The target is a DUF1259 domain-containing protein from Planococcus, and the sequence used here may be a single domain of it. The site considered lies mostly on β-strands and their adjoining loops, and mixes hydrophobic, polar and acidic side chains.

The target sequence is: MENLEAALKSEVEKVGSLFHAETDYQSGKVIVKKNRTLEISMYSNCFTCTLDHDISFEDFSATGTAFNKAEIMLLPEEYPAFTYALSNHSIPFPPHFRQWLNVNPHLISICLETTESPEHFANRLSTALNVLEV

The starting design is a helical minibinder of 66 residues: SVRKRIYVNIEMLIFLIDKNGLADEFAEKLKKLVEKFKKSDSDDEYDKLYEEVIKLYSEIEEALKN

Predicted structure:
């Protein structure tokens, strides 16, 4: 019977603003509703698809931190610029964050897990996502 | 998530088979793969599906060489 508005409304609004996206609350998690349309070249064909970003925040604490998760689907050529934007952001990753890569045919994904304020995570990630908008 | 990655790959496989006129050769394999995907809900099942996805890409790649 927790009320997201009673507990975390301001933080959720900041996160939604940073991503320019609506948020939703599901099973104790805040979910960012943001997607991208990709054109994937494979075997002289061009495949177009729209993929939802997998971005969520949970385990909100009284000190203003949460467990923040993301999985971002990238074209292989986008990886250097995206990861550079993450690592060179003015808000550094917190201690003990996790970052790993999943390699898939014609796509890669970068996964992030941090414990920090949702605003810090969203600031860093949204900046990196903006690199993909070129 | 693993499920999202498998879904995207299934969509790409469907596209490739259709675009390259390979439906007669691959439609039944693809239908079975899609049915398995719809029934799957565990990491172990997704790992097996991913192996099938990779195998099907390899078979399509070989078919395109001919």
């Amino acid at each position: 019977m927790e009320n997201l508005e009673a507990a975390l409304k301001s933080e959720v609004e900041k996160v939604g603003s940073l991503f320019h996206a609506e948020t939703d609350y599901q099973s104790g998690k805040v979910i960012v509703k943001k997607n991208r349309t990709l054109e994937i070249s494979m075997y002289s064909n061009c495949f177009t698809c729209t993929l939802d970003h997998d971005i969520s925040f949970e385990d909100f604490s009284a000190t203003g931190t949460a467990f923040n998760k993301a999985e971002i689907m990238l074209l292989p050529e986008e990886y250097p610029a995206f990861t550079y934007a993450l690592s060179n952001h003015s808000i550094p990753f917190p201690p003990h964050f996790r970052q790993w890569l999943n390699v898939n045919p014609h796509l890669i994904s970068i996964c992030l897990e941090t414990t920090e304020s949702p605003e810090h995570f969203a600031n860093r990630l949204s900046t990196a996502l903006n690199v993909l908008e070129v | 998530s693993v499920r999202k990655r498998i879904y995207v790959n299934i969509e790409m496989l469907i596209f490739l088979i259709d675009k390259n006129g390979l439906a007669d050769e691959f439609a039944e394999k693809l239908k079975k793969l899609v049915e398995k995907f719809k029934k799957s809900d565990s990491d172990d099942e997704y790992d097996k599906l991913y192996e099938e996805v990779i195998k099907l890409y390899s078979e399509i790649e070989e078919a395109l060489k001919n």

All structures and binding outcomes described here are predicted by computation, and none has been measured.

The starting design has no reliable placement on the target. The first mutant changes L to F at position 16, in helix 1, and predicted affinity is about the same. The larger, aromatic side chain leaves the placement just as uncertain, and the mutation is not kept.

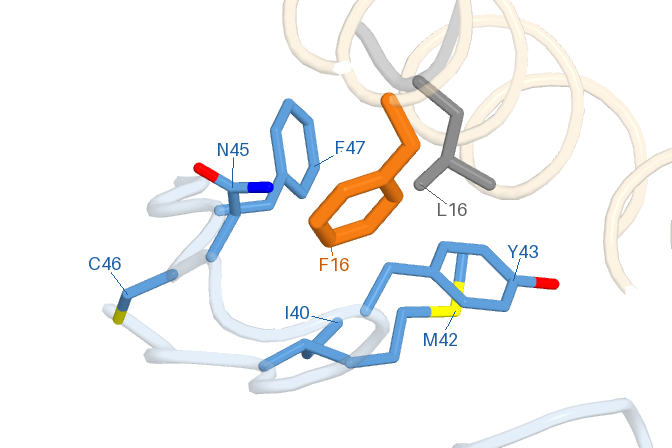
L to F at position 16 near target I40, M42, Y43 and F47, with the old side chain gray, the new one orange and target residues blue. In every panel, a dashed line is a polar contact in that particular model; a bond that most other predictions lack is treated as absent in the text.

Changing V to A at position 8, also in helix 1, lowers predicted affinity. Alanine offers less hydrophobic surface, which may matter, but neither design docks clearly enough to show a lost contact.

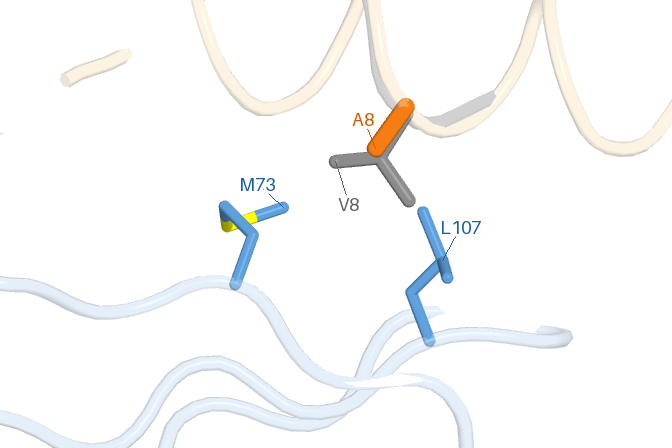
V to A at position 8 near target M73 and L107, with the old binder laid onto the new pose.

A triple mutant combines M to S at position 12, F to R at position 15 and L to V at position 16, and the predicted effect is negative. Helix 1 gives up much hydrophobic bulk, although the binding mode stays unresolved and no single mutation can be blamed.

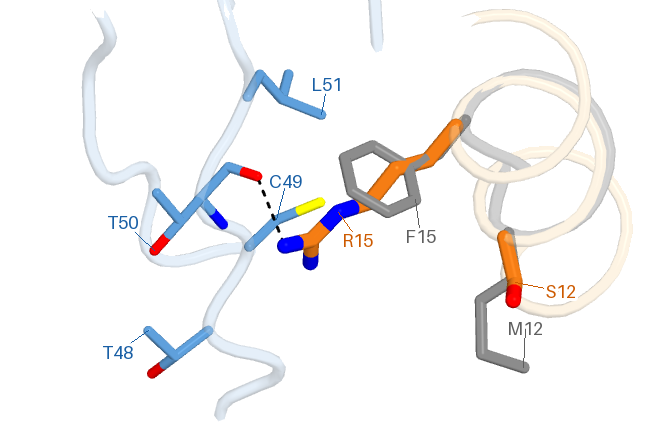
F to R at position 15 and M to S at position 12 near target T48 to L51, with the old binder laid onto the new pose.

With K to H at position 19, predicted affinity hardly moves. Exchanging a flexible cation on helix 1 for a mostly neutral ring does not settle the binder on the target.

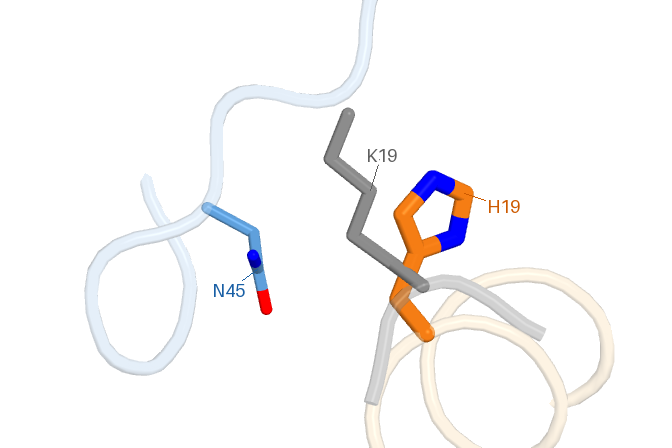
K to H at position 19 near target N45.

Predicted affinity is lower for M to V at position 12. Valine is shorter and less suited to a helix than methionine, but there are no dependable contacts against which to check either explanation.

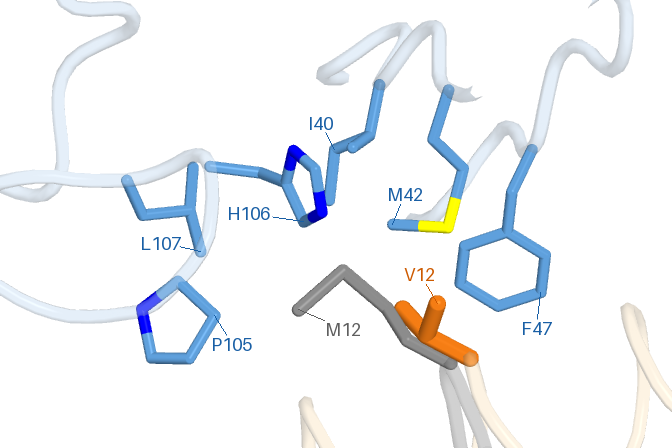
M to V at position 12 near target M42, F47, P105 and L107.

E to K at position 61 has a negative predicted effect. It reverses a charge on helix 3, with no trustworthy pose to show why that matters. The starting sequence remains the best design so far.

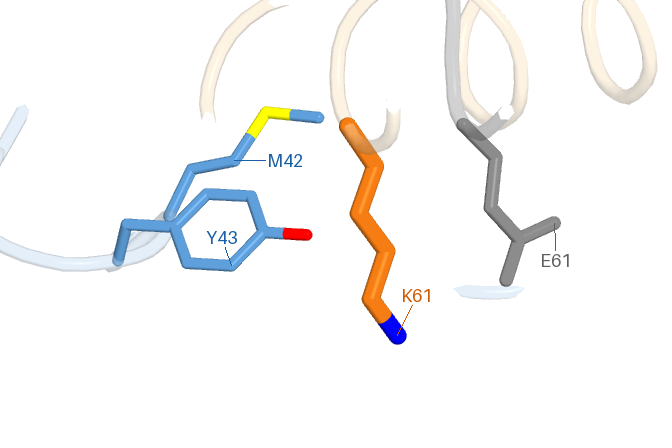
E to K at position 61 near target M42 and Y43.

K to Q at position 4 gives higher predicted affinity, and the binder now adopts a well-defined pose. Its Q4, in helix 1, rests against target L51 and D52 and hydrogen bonds to the backbone of D52. A neutral amide, able both to donate and to accept hydrogen bonds, plausibly suits this strand better than lysine does. The mutation is carried forward.

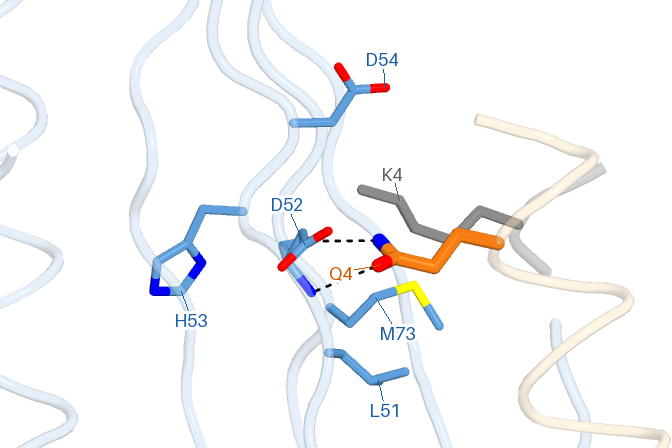
K to Q at position 4 near target L51, D52 and M73.

On this new background, K to A at position 65 is predicted to be neutral. Neither side chain, at the end of helix 3, keeps contact with the target. Binder Y57 loses its packing against target H106 at no evident cost, and K65 is retained.

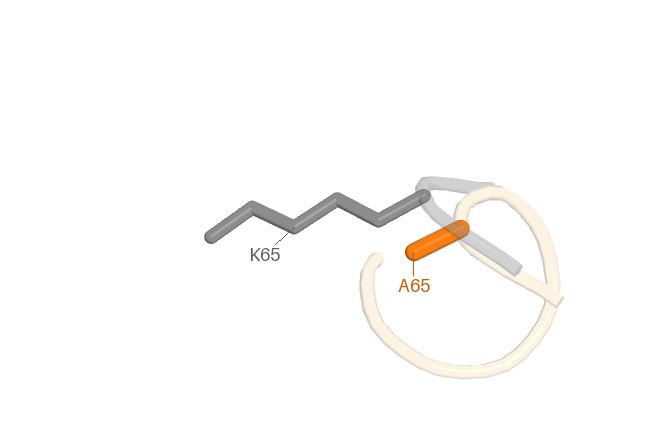
K to A at position 65, with no target residue close enough to draw.

Together, S to K at position 1, Y to V at position 50 and E to D at position 61 make predicted affinity far lower. In the best design so far, the backbone of binder S1 hydrogen bonds to target D54 and E71, while binder Y50 and E61 bond to target N104 and Y43, respectively. The mutant has no reliable pose. Its shorter side chains at 50 and 61 may fail to reach their partners, but the three effects cannot be separated.

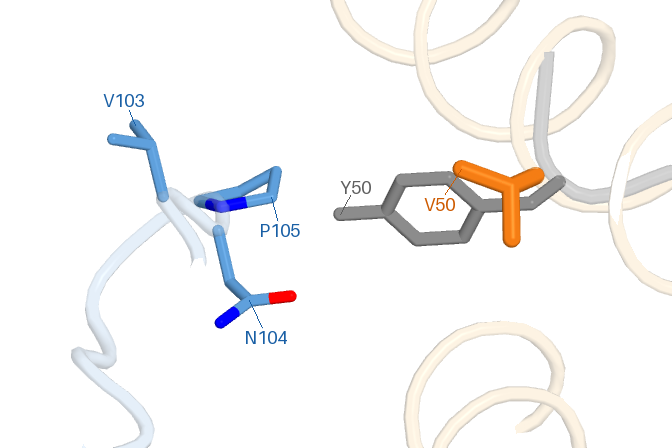
Y to V at position 50 near target V103, N104 and P105, with the mutant laid onto the earlier pose.

V to Y at position 2 leaves predicted affinity essentially unchanged and is not adopted. Either residue only grazes target E71. The hydrogen bonds from binder Y50 to target N104 and from binder Y57 to target H106 disappear, suggesting that neither is essential.

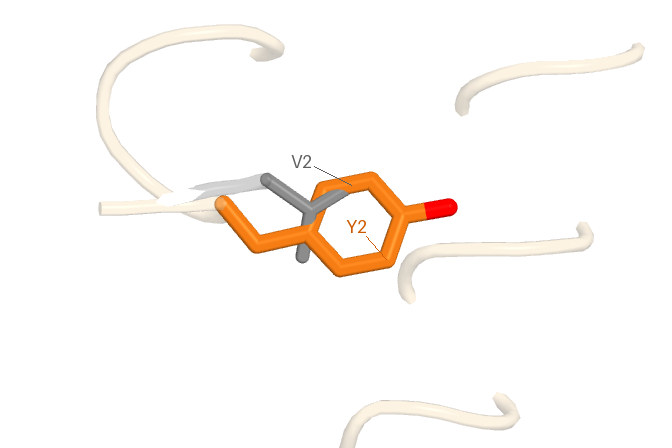
V to Y at position 2, with no target residue close enough to draw.

The predicted effect of N to A at position 9 is positive. Both residues lie against target P105, but alanine favors a helix and probably matches the nonpolar proline ring better. Binder M12 also trades contact with target I40 for L107, and binder Y50 gains packing against target N104. This mutant becomes the best design so far.

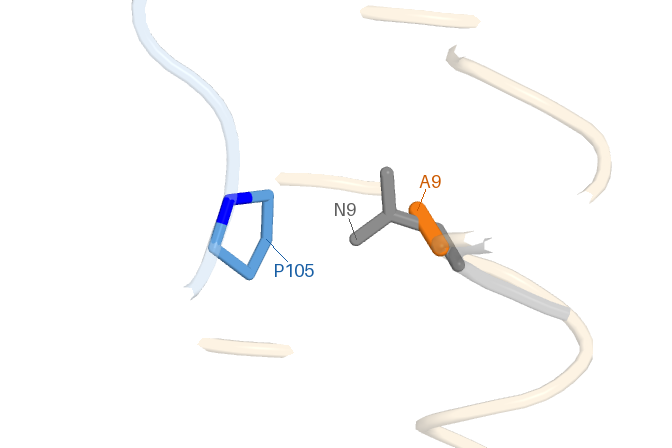
N to A at position 9 near target P105.

Combining R to L at position 5, E to I at position 11 and Y to Q at position 57 has a large negative predicted effect. Binder R5 had formed a salt bridge with target E71 and lain against M73, N102 and N104. Binder E11 had contacted target F47, and binder Y57 had covered target P105 and H106, hydrogen bonding to the latter. The pose is now uncertain, and any of the three mutations could be responsible.

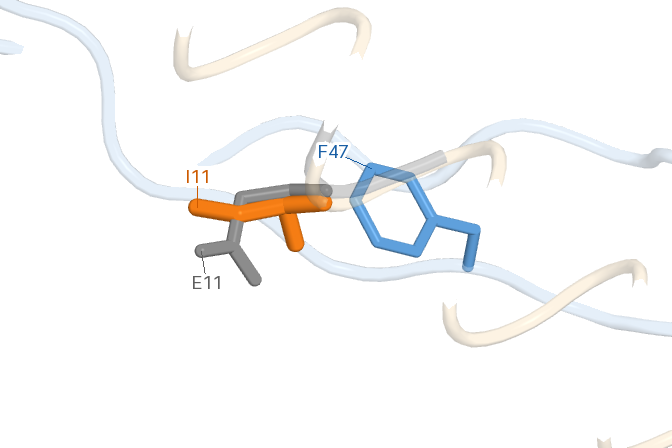
E to I at position 11 near target F47, with the mutant laid onto the earlier pose.

For Q to S at position 4, M to F at position 12 and E to K at position 61, predicted affinity is again far lower, and the defined pose is lost. Serine may be too short to reach the backbone of target D52, and a rigid ring may fit poorly where methionine nestles among target M42, F47, P105, H106 and L107. Lysine replaces the glutamate that bonds to target Y43. It was unfavorable alone in the starting design, but its share here is unknown.

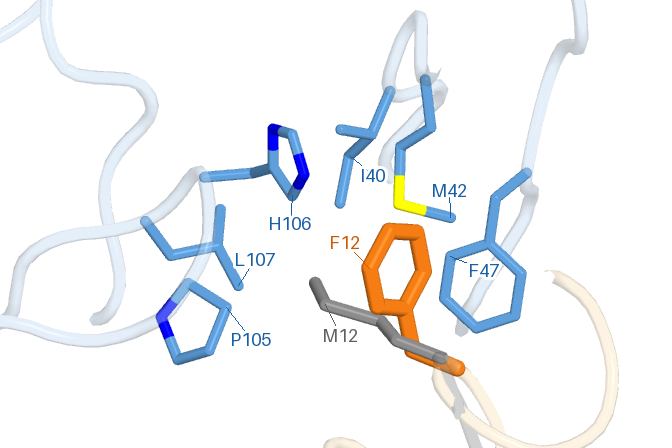
M to F at position 12 near target M42, F47, P105 and L107, with the mutant laid onto the earlier pose.

Q to V at position 4, made alone, sharply lowers predicted affinity and leaves no clear binding mode. Valine's short, branched side chain cannot reproduce glutamine's hydrogen bond to target D52. Since lysine also gave no defined pose, the position appears to need glutamine's combination of reach and amide chemistry.

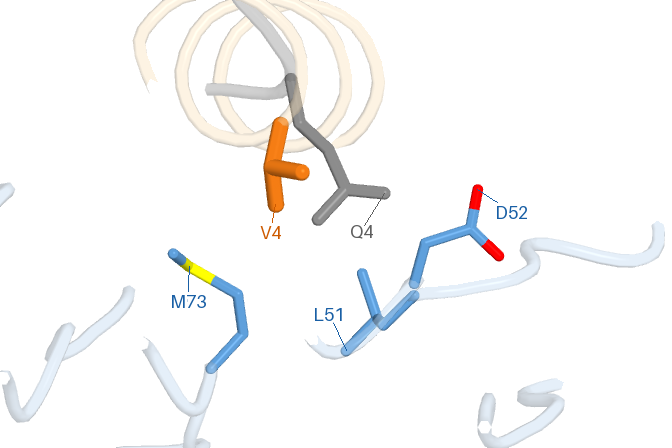
Q to V at position 4 near target L51, D52 and M73.

With Y to R at position 7, predicted affinity is higher. The tyrosine made no lasting target contact, whereas arginine reaches from helix 1 to hydrogen bond with the backbone of target T50. Binder Q4 also gains contact with target M73. A second bond to this stretch of backbone probably steadies the helix, and the mutation is kept.

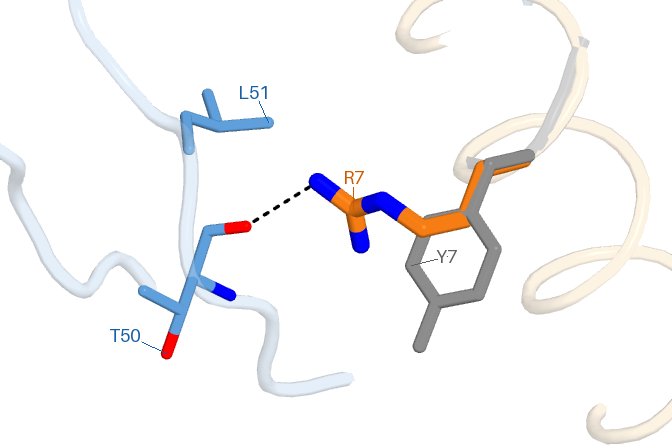
Y to R at position 7 near target T50 and L51.

S to N at position 58 has no appreciable predicted effect. Neither polar residue engages the target consistently from this part of helix 3, and serine stays.

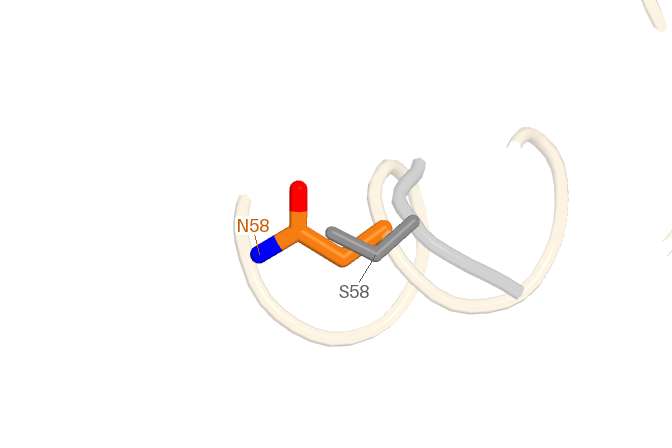
S to N at position 58, with no target residue close enough to draw.

A mutant with V to I at position 2, F to Y at position 37 and Y to F at position 50 has higher predicted affinity. Position 2 still only brushes target E71, and position 37, in helix 2, remains out of steady contact. Binder F50 packs against target N104, where tyrosine had hydrogen bonded to N104 and the V103 backbone. Binder R5 now bonds to those two partners and gives up its salt bridge with target E71, while binder V8 gains contact with target C49. Removing the hydroxyl may free these sites for arginine, but no mutant isolates that change. All three mutations are carried forward.

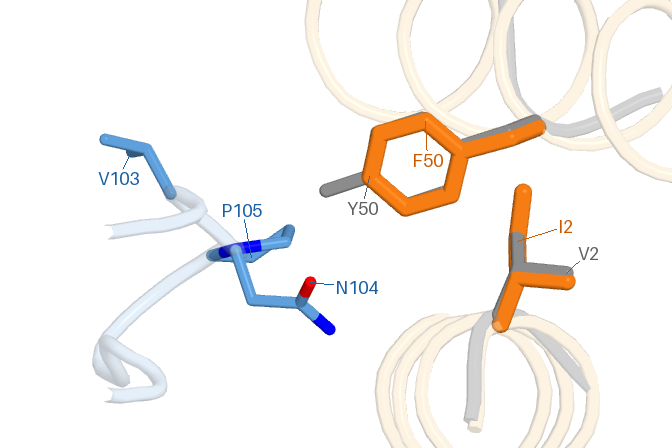
Y to F at position 50 and V to I at position 2, with target V103, N104 and P105.

K to E at position 19 leaves predicted affinity about level, so lysine is retained. Its contact with target N45 dwindles to a glancing one with glutamate, implying that neither this contact nor the charge contributes much.

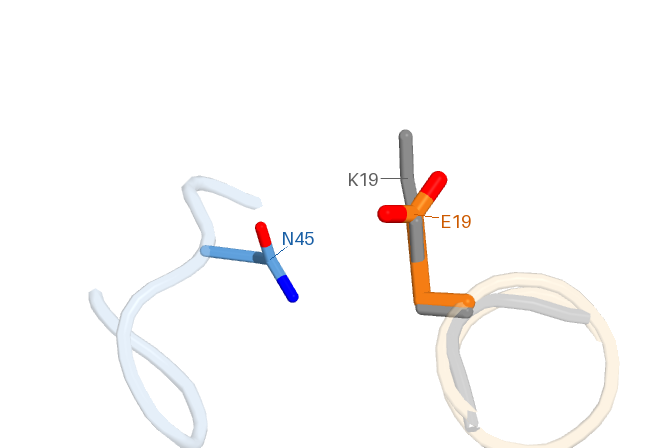
K to E at position 19 near target N45.

The best design overall differs from the start by carrying I2, Q4, R7, A9, Y37 and F50. Its predicted affinity is far higher, and its interface is modelled with confidence.

Its sequence is: SIRQRIRVAIEMLIFLIDKNGLADEFAEKLKKLVEKYKKSDSDDEYDKLFEEVIKLYSEIEEALKN

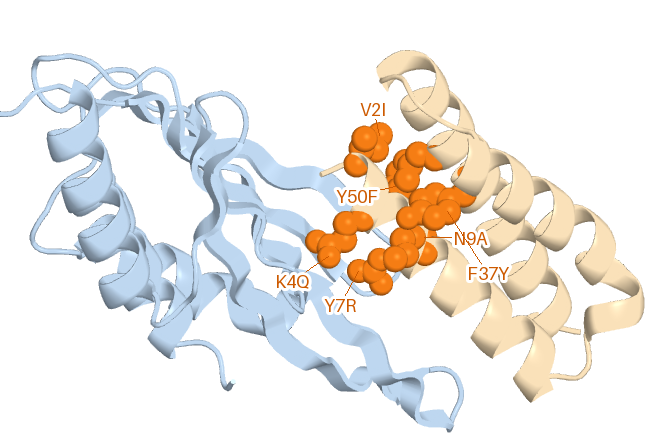
The whole final complex, with the target pale blue, the binder pale orange and side chains that differ from the start as orange spheres.

The predictions favor a binder whose first helix pairs hydrogen bonds to the target's backbone with hydrophobic packing. The clearest preferences are glutamine at position 4, bonding to target D52, arginine at 7, bonding to target T50, and a small nonpolar residue at 9, against target P105. Binder V8 contacts target C49, L51, M73 and L107, while binder M12 and F15 cover target M42 and F47, with binder L16 alongside. Arginine at 5 and phenylalanine at 50 meet target N104, although the evidence for them comes only from combined mutations. Helix 3 also places I54 and Y57 against target P105, and E61 and L64 against target Y43.

The predictions disfavor replacing the binder's Q4, shrinking its hydrophobic side chains at 8 or 12, and reversing the charge at 61. Positions 2, 19, 58 and 65 appear tolerant of the substitutions tried.